# Shaping a minibinder for a UPF0102 protein

The target is the UPF0102 protein GXY50_07380 from a Syntrophomonadaceae bacterium.

Target sequence: MKREIGRRAEELAVEHLIGQRYVIIERNFRCRWGEIDIICRKDGVLVFVEVRSKRSERFGSPEESINYNKMSKIRKTAFEYLNERNLRIKEIRFDFIGIDFQSRQPIIKHIEGAF

The starting binder, 89 residues long: QKEYTFEEAKDVMKRAMVVYGFPEEIFEFIIDSPNFDILVEAFAELVKEKDDSYIERVLSGFEKAIKNDPENKKKIEKIQKKVIEKLKQ

The two are predicted to dock like this:
């Protein structure tokens, strides 16, 4: 059940990004530091996206679910990605996408530069 | 552990400088590396080529970094000294 919801959330996030003219480069990149859900590009900016789904508004805003320790792991994982791919990138961004499944139609909240 | 050439250290530092948004995080990256000395040299060289706004951010970051991590004060000061040295050239 939770894995199905998470998989659906990631698919919705990908569809949203494509609809906003992002190019999806890679999904679920992993290294010893952590994992990045979606790596995409738009207008020369390489974007690392964290996707969260929620079933209840009790958890507050999506920003409350990303603490400093999680942000640090994501940045270390992004560094490893750049290193492994030998990329020369002038600009990166870290985004958050929250998917709320409470309504019949999921609500997507995309925060650019969330961390 | 792989020892970096200076050019490799510059490449590594360029990626770290893109990924880490605050100078304190960059200092921590350098401090935690077994290639500390050559990364300090590479960092100072790269900072010298940045605009004044970036340089000011880096310089203002040292005091804060020492306050937040006094255990590594000497290493942070070594980074600071090299950056200032390169800026005077």
């Amino acid at each position: 059940m939770k894995r199905e919801i998470g998989r659906r959330a990631e698919e919705l996030a990908v569809e949203h990004l494509i609809g906003q003219r992002y190019v999806i480069i890679e999904r679920n990149f992993r290294c010893r530091w952590g994992e990045i859900d979606i790596i995409c590009r738009k207008d020369g900016v390489l974007v690392f996206v964290e996707v969260r789904s929620k079933r209840s508004e009790r958890f507050g805003s999506p920003e409350e679910s990303i603490n400093y320790n999680k942000m640090s792991k994501i940045r270390k994982t992004a560094f490893e990605y750049l290193n492994e791919r030998n990329l020369r990138i002038k600009e990166i961004r870290f985004d958050f996408i929250g998917i709320d499944f409470q309504s019949r139609q999921p609500i997507i909240k995309h925060i650019e530069g969330a961390f | 552990q792989k020892e970096y050439t200076f050019e490799e250290a510059k490449d590594v530092m360029k990626r770290a400088m893109v990924v880490y948004g605050f100078p304190e995080e960059i200092f921590e990256f350098i401090i935690d590396s077994p290639n500390f000395d050559i990364l300090v040299e590479a960092f100072a060289e790269l900072v010298k080529e940045k605009d004044d706004s970036y340089i000011e951010r880096v310089l203002s970051g040292f005091e804060k970094a020492i306050k937040n991590d006094p255990e590594n004060k000497k290493k942070i000061e070594k980074i600071q000294k090299k950056v200032i040295e390169k800026l005077k050239q």

The site on the target comprises a helix bearing Arg75, Lys76, Phe79, Leu82 and Asn83, the following loop with Leu87 and Arg88, and a strand bearing Ile92. All structures and binding outcomes described here are computed predictions, not measurements.

From the binder's first helix, Val12, Arg15, Ala16 and Val19 meet target Phe79, as does Phe29 from the second helix. Binder Val18 rests against target Ile92, and binder Tyr20 against target Arg75. Mutations always refer to the binder, and each variant is built on the best design so far and compared with it.

## The first helix and its adjoining loop

What does V12I, in the first helix, do? Predicted binding is essentially unchanged, so the starting design stays. Isoleucine adds a carbon to a similarly branched, nonpolar side chain, and it meets target Phe79 just as valine does.

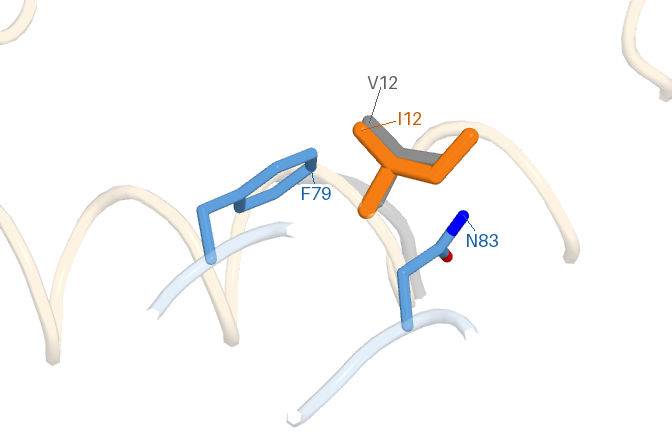
V12I beside target Phe79 and Asn83, with the old side chain in gray, the new one in orange and target residues in blue. Only one of the repeated predictions is pictured each time, with dashes for its possible hydrogen bonds; the discussion ignores those that don't recur across predictions.

How does R15Y/V18T/Y20E fare, spanning the helix and the loop after it? This variant is far less likely to bind, by the model, and is dropped. Binder Arg15 originally hydrogen-bonds to target Asn83, Asn86 and the backbone of Leu87. The mutations remove that arginine, make position 18 more polar and replace the ring at 20 with an acid. The variant has no reliable placement on the target, and the effects of its mutations cannot be separated.

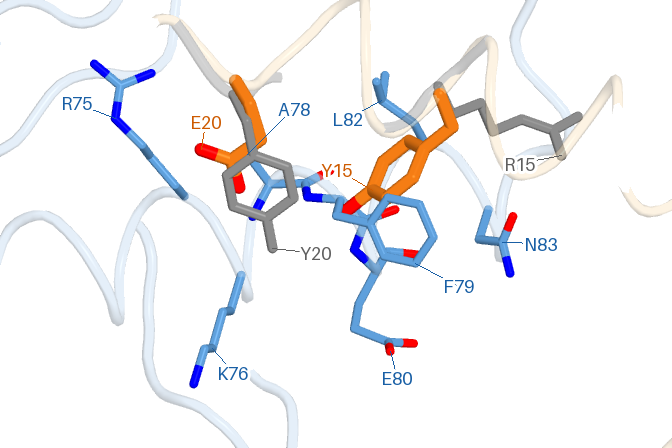
R15Y and Y20E laid onto the earlier design's pose, near target Arg75, Phe79 and Asn83.

What about R15L on its own? By the model, binding becomes much less likely, and Arg15 stays. Leucine suits a helix and might seem a natural neighbor for target Phe79 and Leu82, but its side chain cannot form hydrogen bonds. No dependable bound arrangement emerges, which suggests that nonpolar contact alone is not enough here.

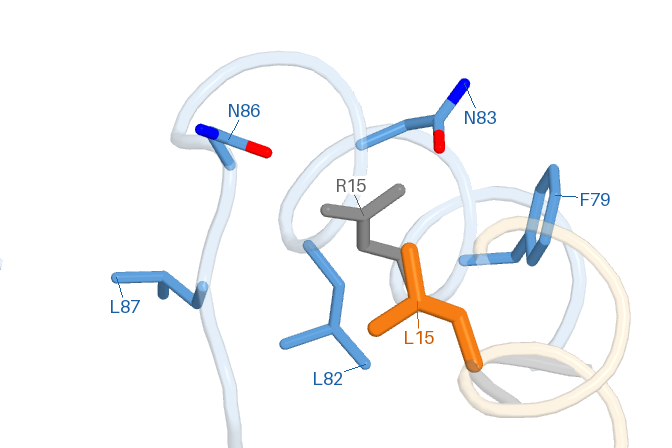
R15L laid onto the earlier design's pose, among target Phe79, Leu82, Asn83, Asn86 and Leu87.

What happens with R15P/V19R, a helical turn apart? The pair leaves the binder far less likely to bind, by the model, and is set aside with its position on the target unresolved. Proline gives up arginine's hydrogen bonds and may distort the helix. Meanwhile, a long, charged side chain replaces binder Val19, which nestles among target Arg75, Phe79 and Ile92. Either change could account for the loss.

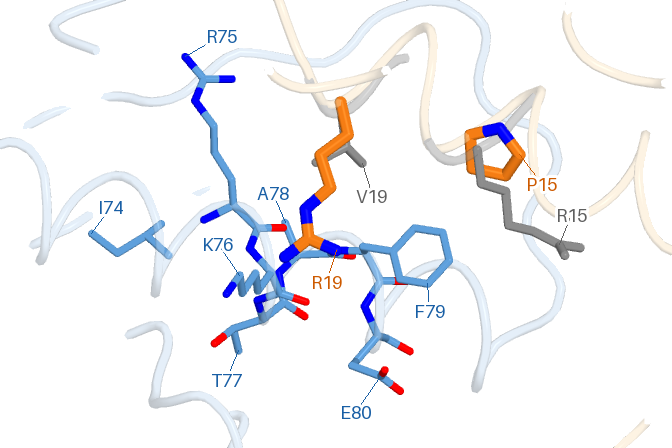
R15P and V19R laid onto the earlier design's pose, beside target Arg75, Ala78 and Phe79.

How does the chemically conservative pair R15K/V58I compare? It is predicted to bind more weakly and is not kept. Binder Lys15 still lies against target Phe79 and Leu82, but the hydrogen bonds to Asn83, Asn86 and the Leu87 backbone disappear. Position 58, in the binder's fourth helix, has no lasting target contact before or after. The lysine is therefore the likelier cause, suggesting that positive charge cannot substitute for well-placed hydrogen bonds.

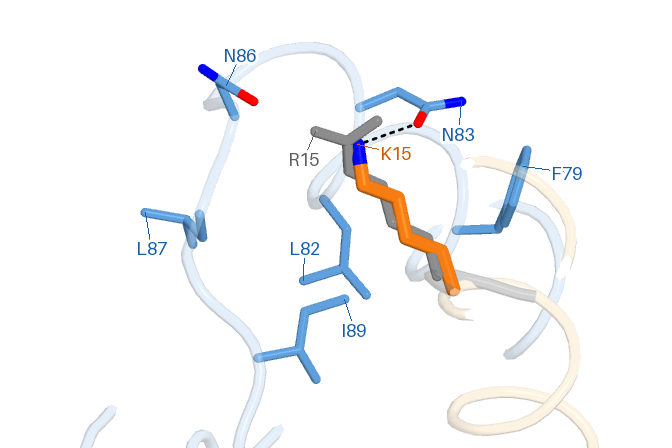
R15K with target Phe79, Leu82, Asn83, Asn86 and Leu87.

What comes of V12I/R15N/Y20F? This variant is predicted to bind more tightly and becomes the best design so far. Binder Asn15 keeps contact with target Phe79 and Leu82 and hydrogen-bonds to Asn83 and the Leu87 backbone, though not to Asn86. Binder Phe20, lacking tyrosine's hydroxyl, touches target Lys76 and Phe79 as well as Arg75. Binder Ile12 stays against target Phe79, and binder Asp11 gains contact with target Arg88.

The broader packing at position 20 is a plausible source of the gain, but no mutation can take sole credit. V12I was neutral alone, and the others have not been separated.

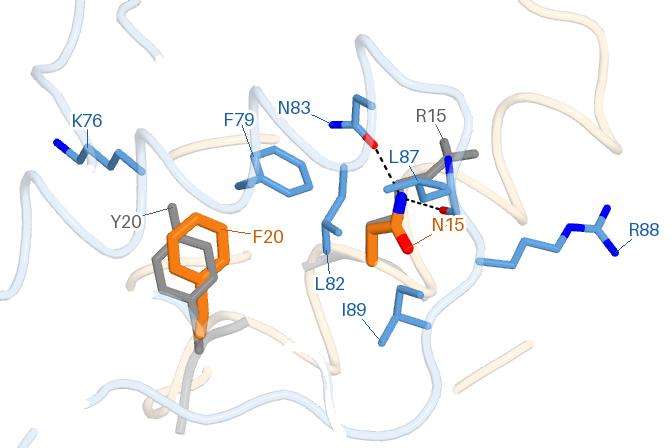
R15N and Y20F near target Lys76, Phe79, Asn83, Leu87 and Arg88.

## Around the target's Phe79

What does F29P do in the binder's second helix? It makes binding far less likely, by the model, and is discarded. The ring that meets target Phe79 is gone, and proline, with no backbone amide hydrogen, may also disrupt the helix. The modelled complex is too uncertain to distinguish these explanations.

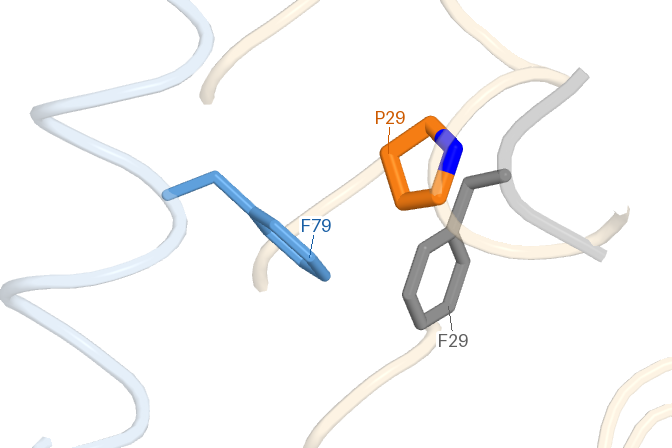
F29P beside target Phe79.

Back on the first helix, what is the effect of N15E? The variant is much less likely to bind, by the model, so Asn15 remains. Asparagine can donate a hydrogen bond to a backbone carbonyl such as that of target Leu87, whereas charged glutamate can only accept. Placing a charge beside target Phe79 and Leu82 may also be costly, although there is no trustworthy bound structure to confirm this.

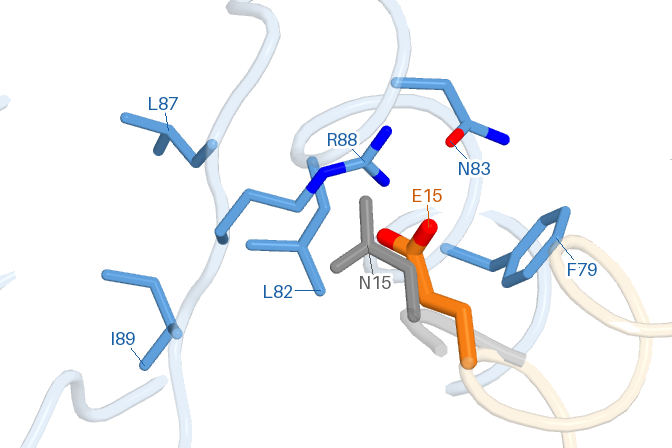
N15E among target Phe79, Leu82, Asn83 and Leu87.

How does the binder respond to the aromatic set V19W/F20W/E28F? By the model, it becomes far less likely to bind, and the set is dropped. Binder Val19 and Phe20 already lie against target Arg75 and Phe79, so tryptophans may crowd that surface. Binder Glu28, in the second helix, only grazes target Lys76 before its replacement. With no clear placement for the variant, crowding remains an inference.

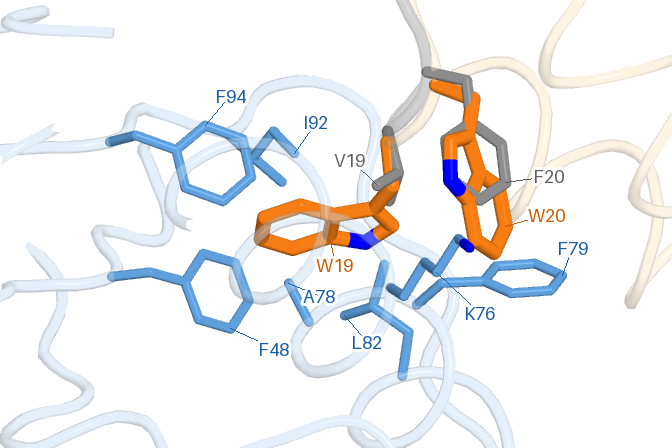
V19W and F20W laid onto the earlier design's pose, near target Lys76, Phe79, Ile92 and Phe94.

What follows from F29Y, which adds just a hydroxyl? The binder is predicted to bind more tightly, and Tyr29 joins the best design so far. Both rings rest against target Phe79 and no new hydrogen bond to the target appears, so the contacts do not explain the gain.

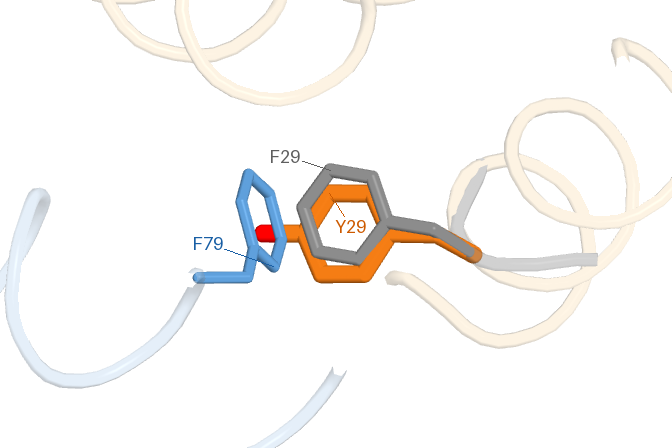
F29Y beside target Phe79.

## The binder's loop and the target's loop

Where does G21P/E45K lead? It is predicted to bind more tightly, and both mutations are carried forward. In the binder's loop, Gly21 only brushes target Arg75, while Pro21 settles against it. Proline also restricts backbone motion and may hold the loop in a useful shape. Position 45, in the third helix, makes no consistent target contact with either side chain. That points toward the proline, although an indirect effect of the charge reversal remains possible.

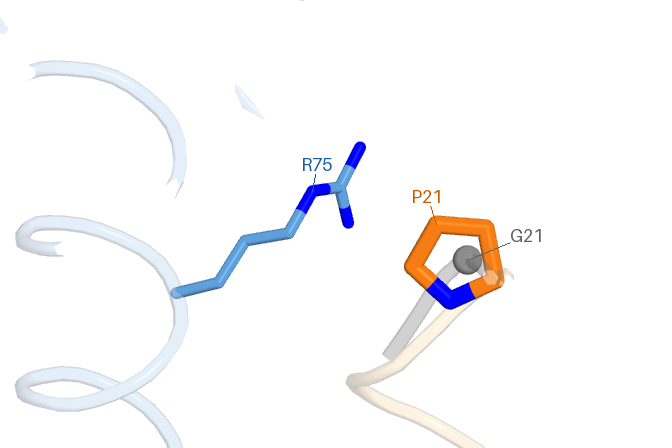
G21P beside target Arg75.

What if N15R restores the original arginine? Predicted binding is about the same, and the best design so far keeps Asn15. Arginine regains its hydrogen bond to target Asn86, while binder Asp11 loses contact with target Arg88, changes that may offset each other. Both arginine and asparagine hydrogen-bond to target Asn83 and the Leu87 backbone, which suggests that this shared ability matters more than length or positive charge.

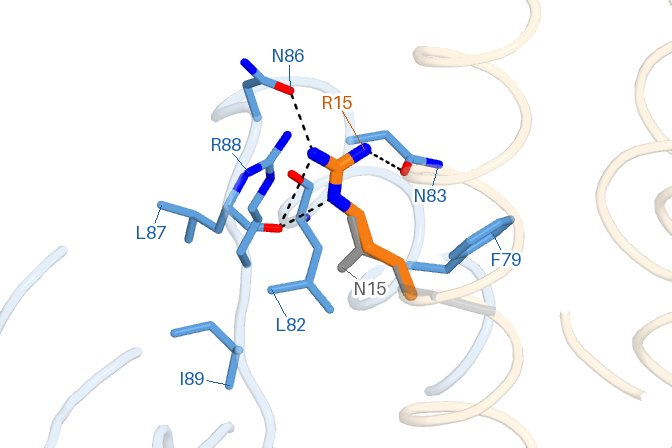
N15R with target Phe79, Asn83, Asn86, Leu87 and Arg88.

How does N15S/V18I/P21V turn out? It is predicted to bind more weakly and is left behind. Binder Ser15 touches target Phe79 but loses Leu82 and the hydrogen bonds to Asn83 and Leu87, perhaps because it is too short. Binder Ile18 reaches target Lys90 in addition to Ile92, and binder Val21 still meets target Arg75. The losses at position 15 offer the simplest explanation, though removing the loop's proline could contribute.

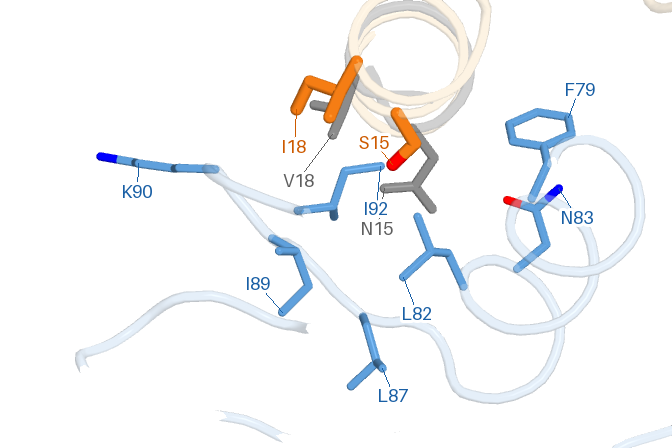
N15S and V18I near target Phe79, Asn83, Leu87, Lys90 and Ile92.

## The hydrophobic patch and its rim

What does the extra carbon of V19L do? The variant is predicted to bind far more weakly, so Val19 stays. Valine lies against target Arg75, Phe79 and Ile92, and its backbone hydrogen-bonds to Arg75. Leucine keeps Phe79 and Ile92 and reaches target Ala78, Leu82 and Phe94, but loses both the packing and the hydrogen bond with Arg75. The longer side chain may shift how the end of the helix sits. Touching more residues need not mean a better fit.

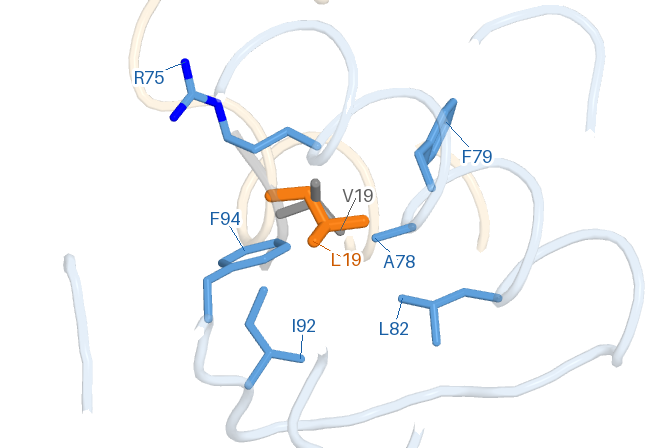
V19L among target Arg75, Ala78, Phe79, Leu82, Ile92 and Phe94.

What is the result of D11Q/E28K/Y29M, across the first two helices? It is predicted to bind more weakly and is not adopted. The salt bridge from binder Asp11 to target Arg88 becomes a hydrogen bond from neutral Gln11, and binder Lys28 loses glutamate's faint contact with target Lys76. Binder Met29 touches target Lys76 and Phe79 but offers no aromatic ring. Binder Asn15 also loses its hydrogen bond to the target's Leu87 backbone. Any of these changes could contribute.

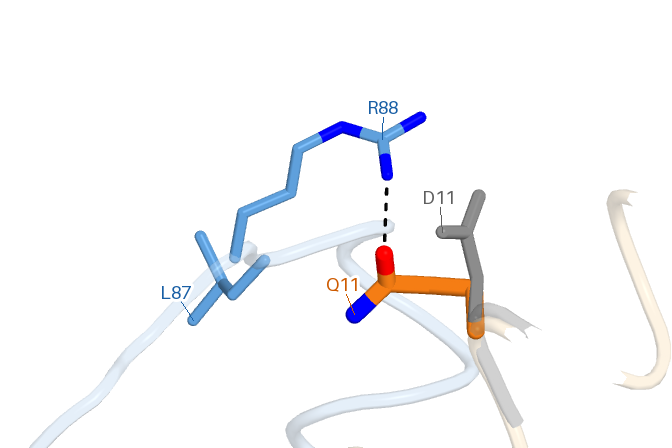
D11Q beside target Leu87 and Arg88.

What happens with I12R/V18W, both in the first helix? This pair is predicted to bind much more weakly and is dropped. Binder Ile12 touches target Phe79 and Asn83, whereas Arg12 keeps only Asn83. Binder Trp18 spreads beyond target Ile92 onto Ile89, Lys90 and Glu91. Elsewhere, binder Asp11 separates from target Arg88, and binder Asn15 loses its hydrogen bond to target Leu87. The larger side chains may displace the helix, but their individual effects are unknown.

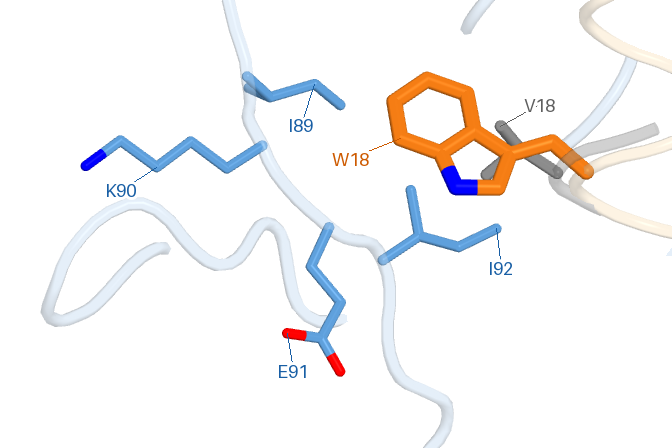
V18W against target Ile89, Lys90, Glu91 and Ile92.

## The whole interface

The best design overall carries V12I/R15N/Y20F/G21P/F29Y/E45K. Its interface is modelled with confidence, and it is predicted to bind far more tightly than the starting design.

Final sequence: QKEYTFEEAKDIMKNAMVVFPFPEEIFEYIIDSPNFDILVEAFAKLVKEKDDSYIERVLSGFEKAIKNDPENKKKIEKIQKKVIEKLKQ

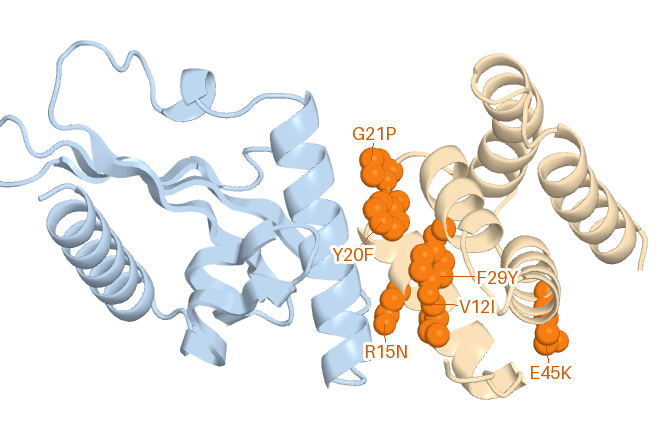
The final complex, with the target in pale blue, the binder in pale orange and side chains that differ from the start as orange spheres.

The predictions favor a binder that surrounds target Phe79 with closely fitted side chains: valine or isoleucine at 12, valine at 19, phenylalanine at 20 and an aromatic ring, preferably tyrosine, at 29. At position 15 they favor asparagine or arginine, which hydrogen-bond to target Asn83 and the Leu87 backbone. At the rim, binder Asp11 pairs with target Arg88, binder Val18 covers target Ile92 and binder Pro21 meets target Arg75, although support for these choices, and for Phe20, comes only from combined mutations.

The predictions disfavor leucine or glutamate at 15, proline in the contacting helices, and even a modest enlargement of Val19 to leucine. Be wary, too, of added bulk that gains new contacts while giving up the hydrogen bonds to target Arg75 or Leu87.